A proline at the start of a helix juts from this site on a DUF7674 domain-containing protein from Cytophagales. Beside it lies a leucine-rich patch edged with lysines and acidic residues.

Target sequence: MDSKILKTLKEWLPDLIATDSTKSEYEHLKHLAEYCRYPFVKEDQAKAEQIFKIISLLYASGTLHDRNAIENEFLSVLAMDEAPSSLKMHLKAFPEKLKAAYLKTILEN

Starting minibinder: MRERRLSEDELREIFAGPPRDPGRQARKLLKAIASERFPNATTVEELVAHADEIFELFDAYVDIYERLAA

Predicted complex (target, then binder):
């Protein structure tokens, strides 16, 4: 039984998230955030941009639960270990609502 | 309002964290910008309404710091 988030991630990112994965959406969101960190983003910037767009669409169309999951498991994990130069690059790919959510996450911590 | 800016010393202090933990630098800079630029904002929602300006300032301050570190 897959949530909307997990179904979407499996459909759009099958190279990162196996269709038969038994991991929770929370574990996958965390791993995607870790994948977007500076060392991996430098090697595959286009993939990181794709991930950000997918997360933003899920955030914009999601329930309160979906938005909380993305904030707590993706944005918080990304922000914990994101260098200033990395965030500059990510901001180019961040849609408006994701930028706002990122800032909210930072200010609440 | 537009006159408040972070100084070079404040930027150096923000970027002085441990070398292997640069993620704290981005968070510290964003918080410093929000506090310095919008000192009268009373809620997180009020600050988030200014996200575009805060991130524009963030980009500019990162550029300044990178020049100072070069």
């Amino acid at each position: 039984m897959d949530s909307k988030i997990l179904k979407t991630l499996k459909e759009w990112l099958p190279d990162l998230i196996a269709t038969d994965s038994t991991k929770s959406e929370y574990e996958h969101l965390k791993h995607l955030a870790e994948y977007c960190r500076y060392p991996f983003v430098k090697e595959d910037q286009a993939k990181a941009e794709q991930i950000f767009k997918i997360i933003s669409l899920l955030y914009a169309s999601g329930t309160l639960h979906d938005r909380n999951a993305i904030e707590n498991e993706f944005l918080s994990v990304l922000a914990m270990d994101e260098a200033p130069s990395s965030l500059k690059m990510h901001l180019k790919a961040f849609p408006e609502k994701l930028k706002a959510a990122y800032l909210k996450t930072i200010l609440e911590n | 309002m537009r006159e408040r800016r972070l100084s070079e010393d404040e930027l150096r202090e923000i970027f002085a964290g441990p070398p292997r933990d640069p993620g704290r630098q981005a968070r510290k800079l964003l918080k410093a910008i929000a506090s310095e630029r919008f000192p009268n904002a009373t809620t997180v929602e009020e600050l988030v309404a200014h996200a575009d300006e805060i991130f524009e300032l963030f980009d500019a301050y990162v550029d300044i710091y990178e020049r100072l570190a070069a």

All structures and binding effects described here come from computation, not experiment.

The 70-residue binder has three helices, each touching that proline, target Pro84. Residues numbered above 70 belong to the target. Each round is compared with the baseline, the best design so far.

## Round 1: L47F

What does L47F do in binder helix 3? It is predicted to be tolerated, leaving the baseline unchanged. Leucine and phenylalanine both rest against target Leu107, and the larger ring finds no additional partner.

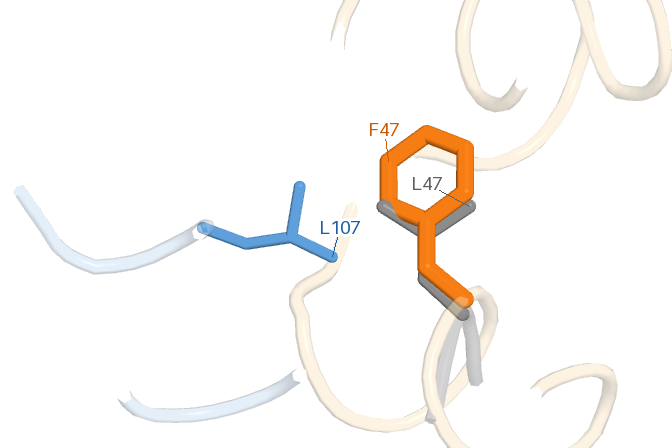
L47F beside target Leu107, with the old side chain gray, the new one orange and the target blue. These views use one predicted model apiece and draw its polar contacts as dashes; the description keeps to bonds found in a majority of the models.

## Round 2: Q25Y, V48F, D59E

How do Q25Y, V48F and D59E fare together? They are predicted to be severely damaging and are discarded. Originally, binder Gln25 touches target Pro84, Val48 nestles among Ala100, Leu103 and Lys104, and Asp59 pairs with Lys88. The variant cannot be placed reliably. A ring may overcrowd valine's niche, but no swap can be singled out.

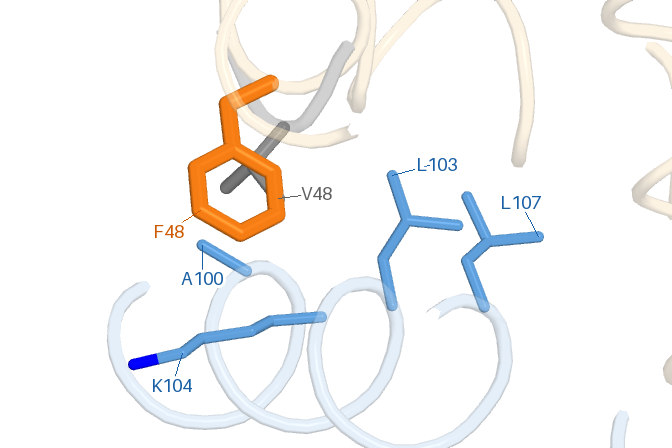
V48F with target Ala100, Leu103, Lys104 and Leu107.

## Round 3: A51Y, D63A

What follows from A51Y and D63A in helix 3? The predicted effect is neutral, so neither is kept. Binder Tyr51 reaches farther than alanine, hydrogen-bonding to target Glu96 and touching Lys99 and Ala100. However, binder positions 59 and 63 lose their salt bridges to Lys88, so gains and losses may cancel.

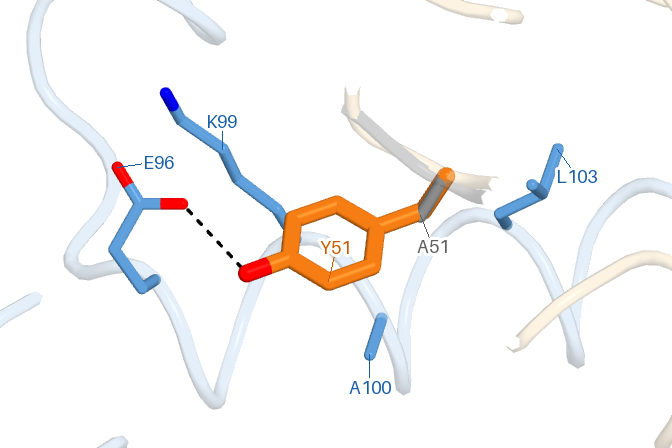
A51Y with target Glu96, Lys99, Ala100 and Leu103.

## Round 4: L30Y, V44F, F58E

What happens with L30Y, V44F and F58E? Heavy damage is predicted, with no trustworthy binding arrangement, and the baseline stands. Binder Leu30 normally meets target Ile106, Val44 sits by Leu107, and Phe58 covers Pro84, Leu87, Lys88 and Leu91. Burying glutamate on that largely oily surface could be costly, though the two new rings may contribute.

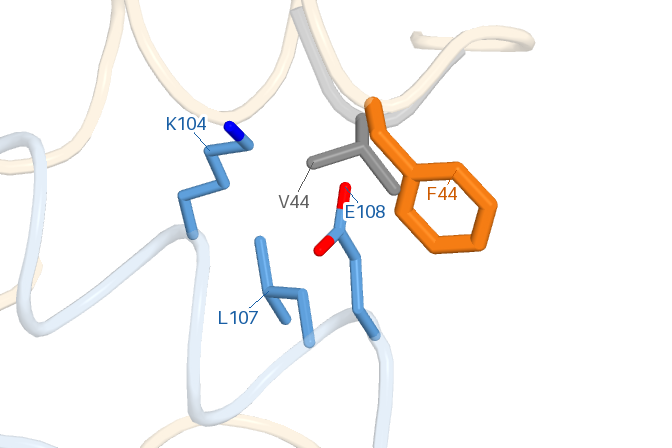
V44F, overlaid on the earlier design's pose, with target Lys104, Leu107 and Glu108.

## Round 5: F55I

Does F55I matter in helix 3? The swap is predicted to be damaging and is dropped. Binder Phe55 spans target Leu91, Lys99 and Leu103, whereas isoleucine reaches only the first two. Lost contact need not be the cause: isoleucine branches next to the backbone, which may fit this helical position poorly.

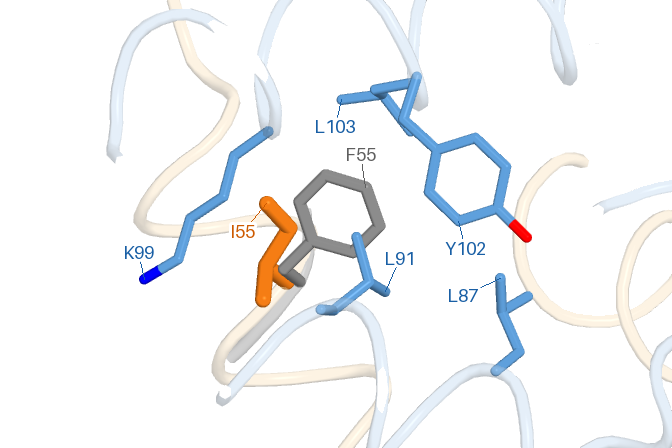
F55I with target Leu87, Leu91, Lys99, Tyr102 and Leu103.

## Round 6: I54L

What about I54L, one position earlier? It is predicted to be tolerated but is not adopted. Binder residue 54 now only grazes target Leu103, while binder Leu30 picks up contact with that leucine, perhaps compensating.

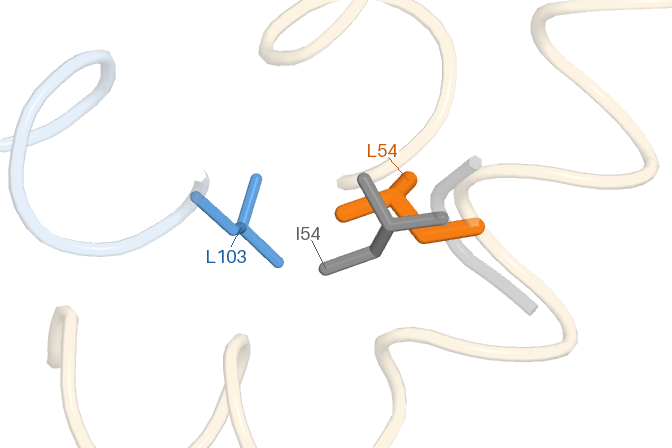
I54L beside target Leu103.

## Round 7: P22G, D59N

How does the binder respond to P22G and D59N? The pair is predicted to be advantageous and enters the baseline. In helix 2, Gly22 gives up most of proline's contact with target Ala83. In helix 3, Asn59 still touches Lys88 but forms no salt bridge. Binder Leu30 gains Leu103, hinting that helix 2 settles differently, although the contacts do not clearly explain the gain.

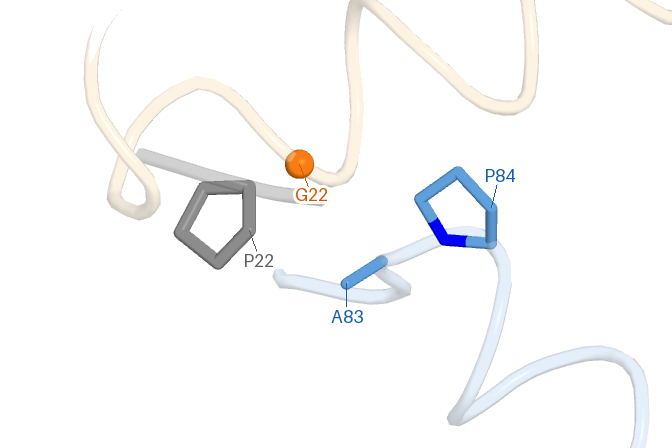
P22G beside target Ala83 and Pro84.

## Round 8: F15Y, I54V

Where do F15Y in helix 1 and I54V in helix 3 lead? Together they are predicted to be damaging, and both are set aside. Binder Tyr15 keeps target Pro84 and Val54 keeps Leu103, but the binder shifts on the target. It even gains a backbone hydrogen bond from Gly23 to Glu82, so the contacts leave the setback unexplained.

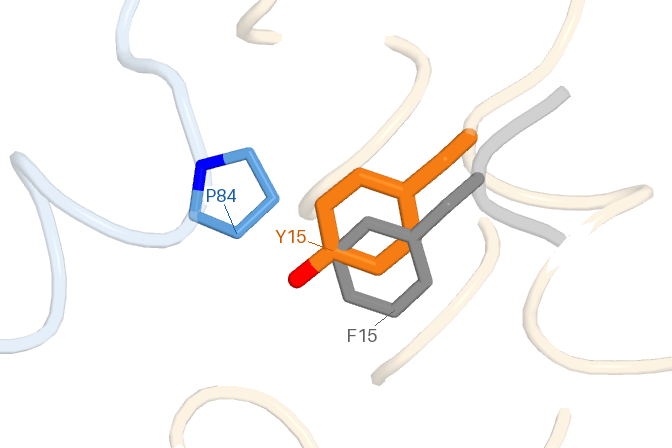
F15Y beside target Pro84.

## Round 9: N59D, V62Q

What if the reversal N59D accompanies V62Q? This combination is predicted to be damaging, so the baseline holds. Binder Gln62 hydrogen-bonds to the backbone of target Pro84 but loses valine's contact with Lys88. Asp59 scarcely reaches that lysine, and binder Glu66 loses its salt bridge to it. A looser hold around Lys88 plausibly outweighs the new bond.

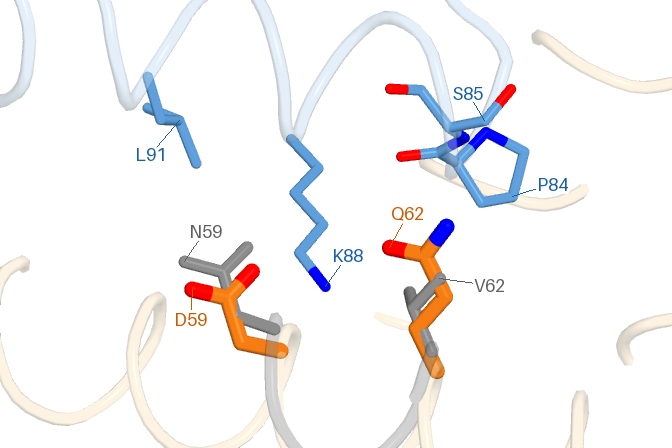
V62Q and N59D with target Pro84, Ser85, Lys88 and Leu91.

## Round 10: A26T

What comes of A26T in helix 2? Predicted to be advantageous, it is carried forward. Where alanine leans on target Pro84, binder Thr26 hydrogen-bonds to the backbone of Glu82 and touches Leu87. With both a hydroxyl and a methyl group, threonine seems suited to this border between loop backbone and hydrophobic helix.

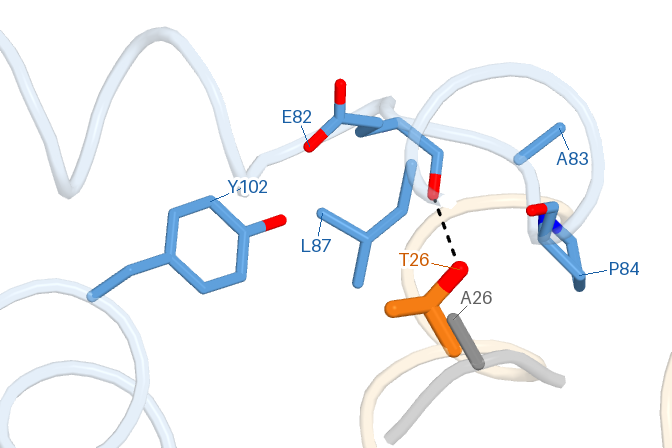
A26T with target Glu82, Ala83, Pro84, Leu87 and Tyr102.

## Round 11: G23A, K31L, A69V

How do G23A, K31L and A69V work out? The trio is predicted to be advantageous and joins the baseline. Binder Ala23 settles against target Asp81, which glycine only brushes. Leu31 trades lysine's Ile106 contact and hydrogen bond to the Asn109 backbone for contact with Leu107. Val69 has no lasting partner. A steadier helix 2 and better hydrophobic packing may both help, but the credit cannot be divided.

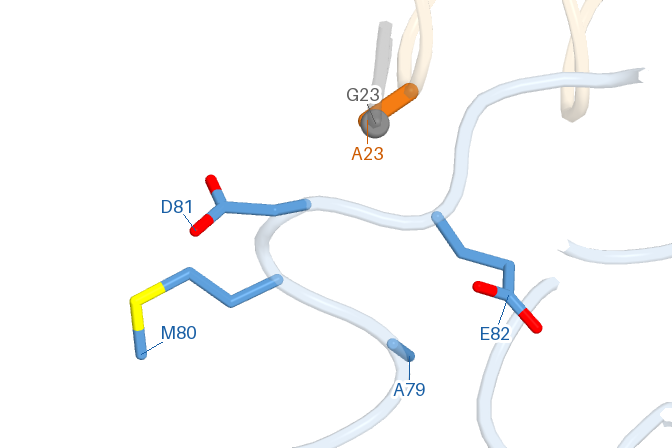
G23A with target Ala79, Met80, Asp81 and Glu82.

## Round 12: E45D, I64L

Do E45D and I64L alter anything in helix 3? They are predicted to be tolerated, without displacing the baseline. Binder Asp45 gains a salt bridge to target Lys104, while position 64 stays off the interface. Competition from water may make such an ion pair worth little.

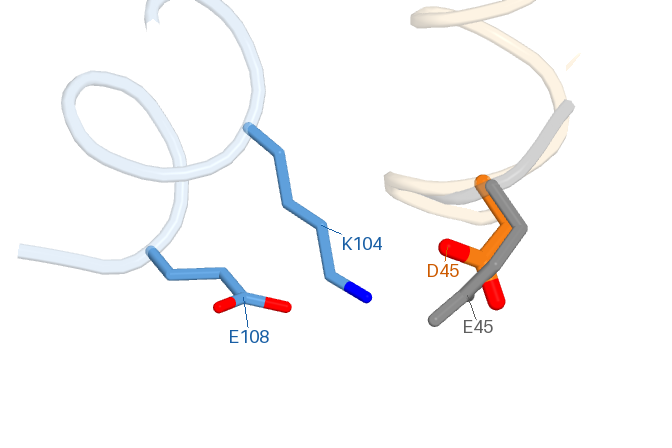
E45D with target Lys104 and Glu108.

## Round 13: F55L

How does F55L compare with the baseline? It is predicted to be tolerated, though phenylalanine stays. Binder Leu55 holds target Leu91 and Lys99 while releasing Leu87 and Leu103. Isoleucine keeps the same two partners in round 5, so the differing outcomes may reflect side-chain branching or the changed baseline.

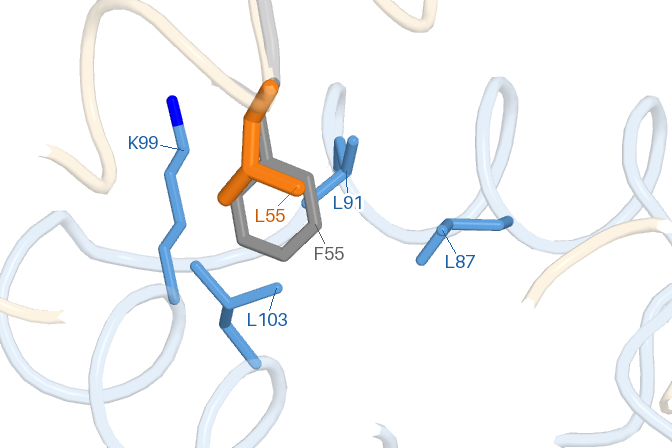
F55L with target Leu87, Leu91, Lys99 and Leu103.

## Round 14: Q25R

What is the effect of Q25R in helix 2? Essentially none is predicted, and glutamine remains. Either side chain lies against target Pro84, and arginine's charge finds no acidic partner on the target.

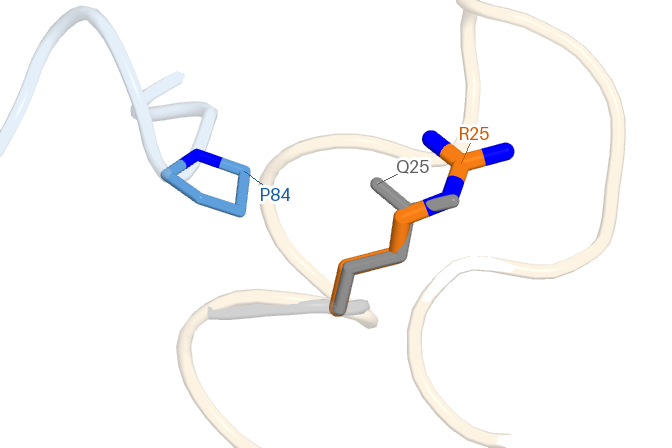
Q25R beside target Pro84.

## Round 15: F15L

And F15L in helix 1? The swap is predicted to be tolerated and is not retained. Leucine preserves the contact with target Pro84, suggesting that a nonpolar side chain can serve here without an aromatic ring.

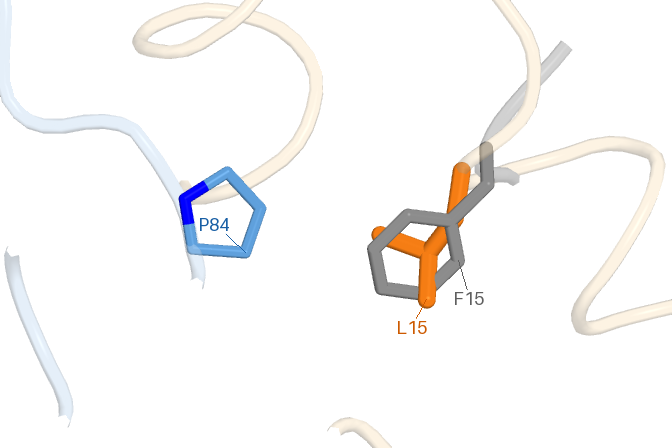
F15L beside target Pro84.

## Round 16: G22Y, T26S, V44I

What do G22Y, T26S and V44I produce? The set is predicted to be damaging and is left behind. Binder Tyr22 spreads over target Asp81, Glu82 and Ala83, Ser26 retains the Glu82 hydrogen bond, and Ile44 keeps valine's partners. No lost contact explains the result, though bulk at 22 or threonine's missing methyl might.

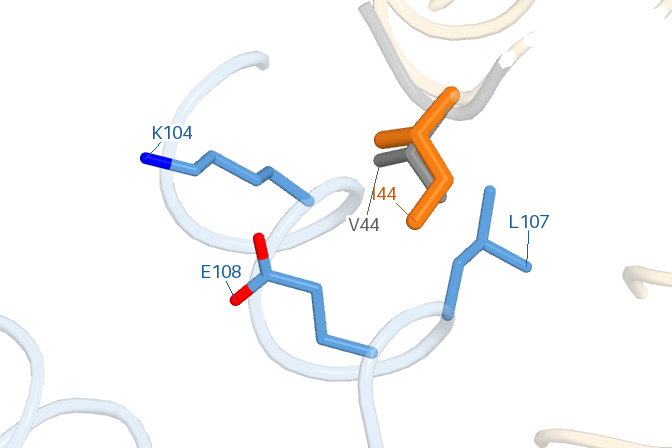
V44I with target Lys104, Leu107 and Glu108.

## Round 17: E45D, N59T

How does E45D fare alongside N59T? The prediction is neutral, and the baseline stays. Binder Asp45 again pairs with target Lys104, while Thr59 touches Lys88 as asparagine does. Either small, uncharged polar residue appears acceptable at 59.

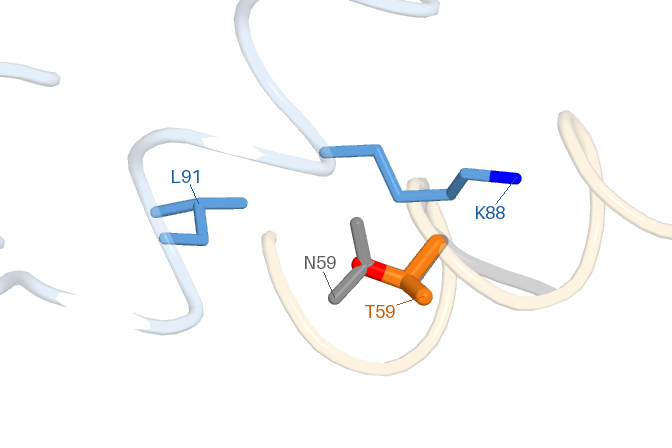
N59T with target Lys88 and Leu91.

## Round 18: E45D, A49E, I64L

What changes when A49E joins E45D and I64L? The three are predicted to be tolerated, and none is adopted. Binder positions 49 and 64 make no stable target contact. Asp45 bridges to target Lys104 but also approaches Glu108, whose repulsion may offset the attraction.

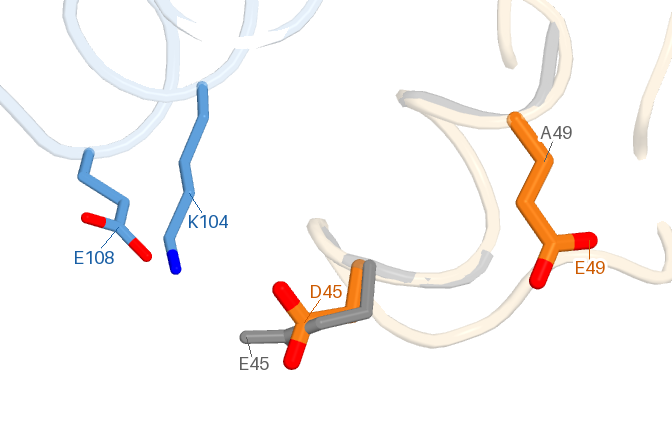
E45D and A49E with target Lys104 and Glu108.

## What the target wants

The best design comes from round 11. It carries P22G, G23A, A26T, K31L, D59N and A69V, and is predicted to be far better than the start.

Final sequence: MRERRLSEDELREIFAGPPRDGARQTRKLLLAIASERFPNATTVEELVAHADEIFELFNAYVDIYERLVA

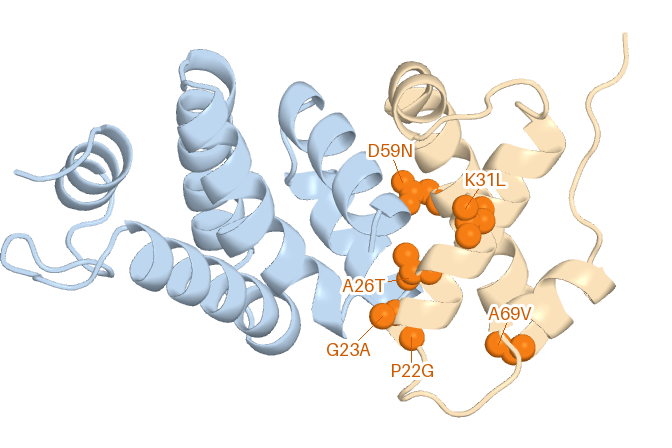
The final complex, with the target pale blue, the binder pale orange and changed side chains as orange spheres.

The predictions favor a hydrophobic binder face along the target's leucines. Binder Leu30, Val48 and Ile54 meet Leu103, while Leu31, Val44 and Leu47 surround Leu107. Phenylalanine or leucine at 55 covers Leu91, and Phe58 spans Pro84 and Leu87, with phenylalanine or leucine at 15 also touching the proline.

Near the target's loop, they favor small residues at binder positions 22 and 23, and threonine at 26 to bond with the Glu82 backbone. A26T is the only gain traced to a single swap. Target Lys88 is best flanked by an uncharged residue at 59, Val62, and the acids Asp63 and Glu66.

The predictions argue against isoleucine at 55 and, on the evidence of combined swaps only, against charge at 58, glutamine at 62 and large rings at 22, 30, 44 or 48. An extra salt bridge to target Lys104 brings no computed benefit.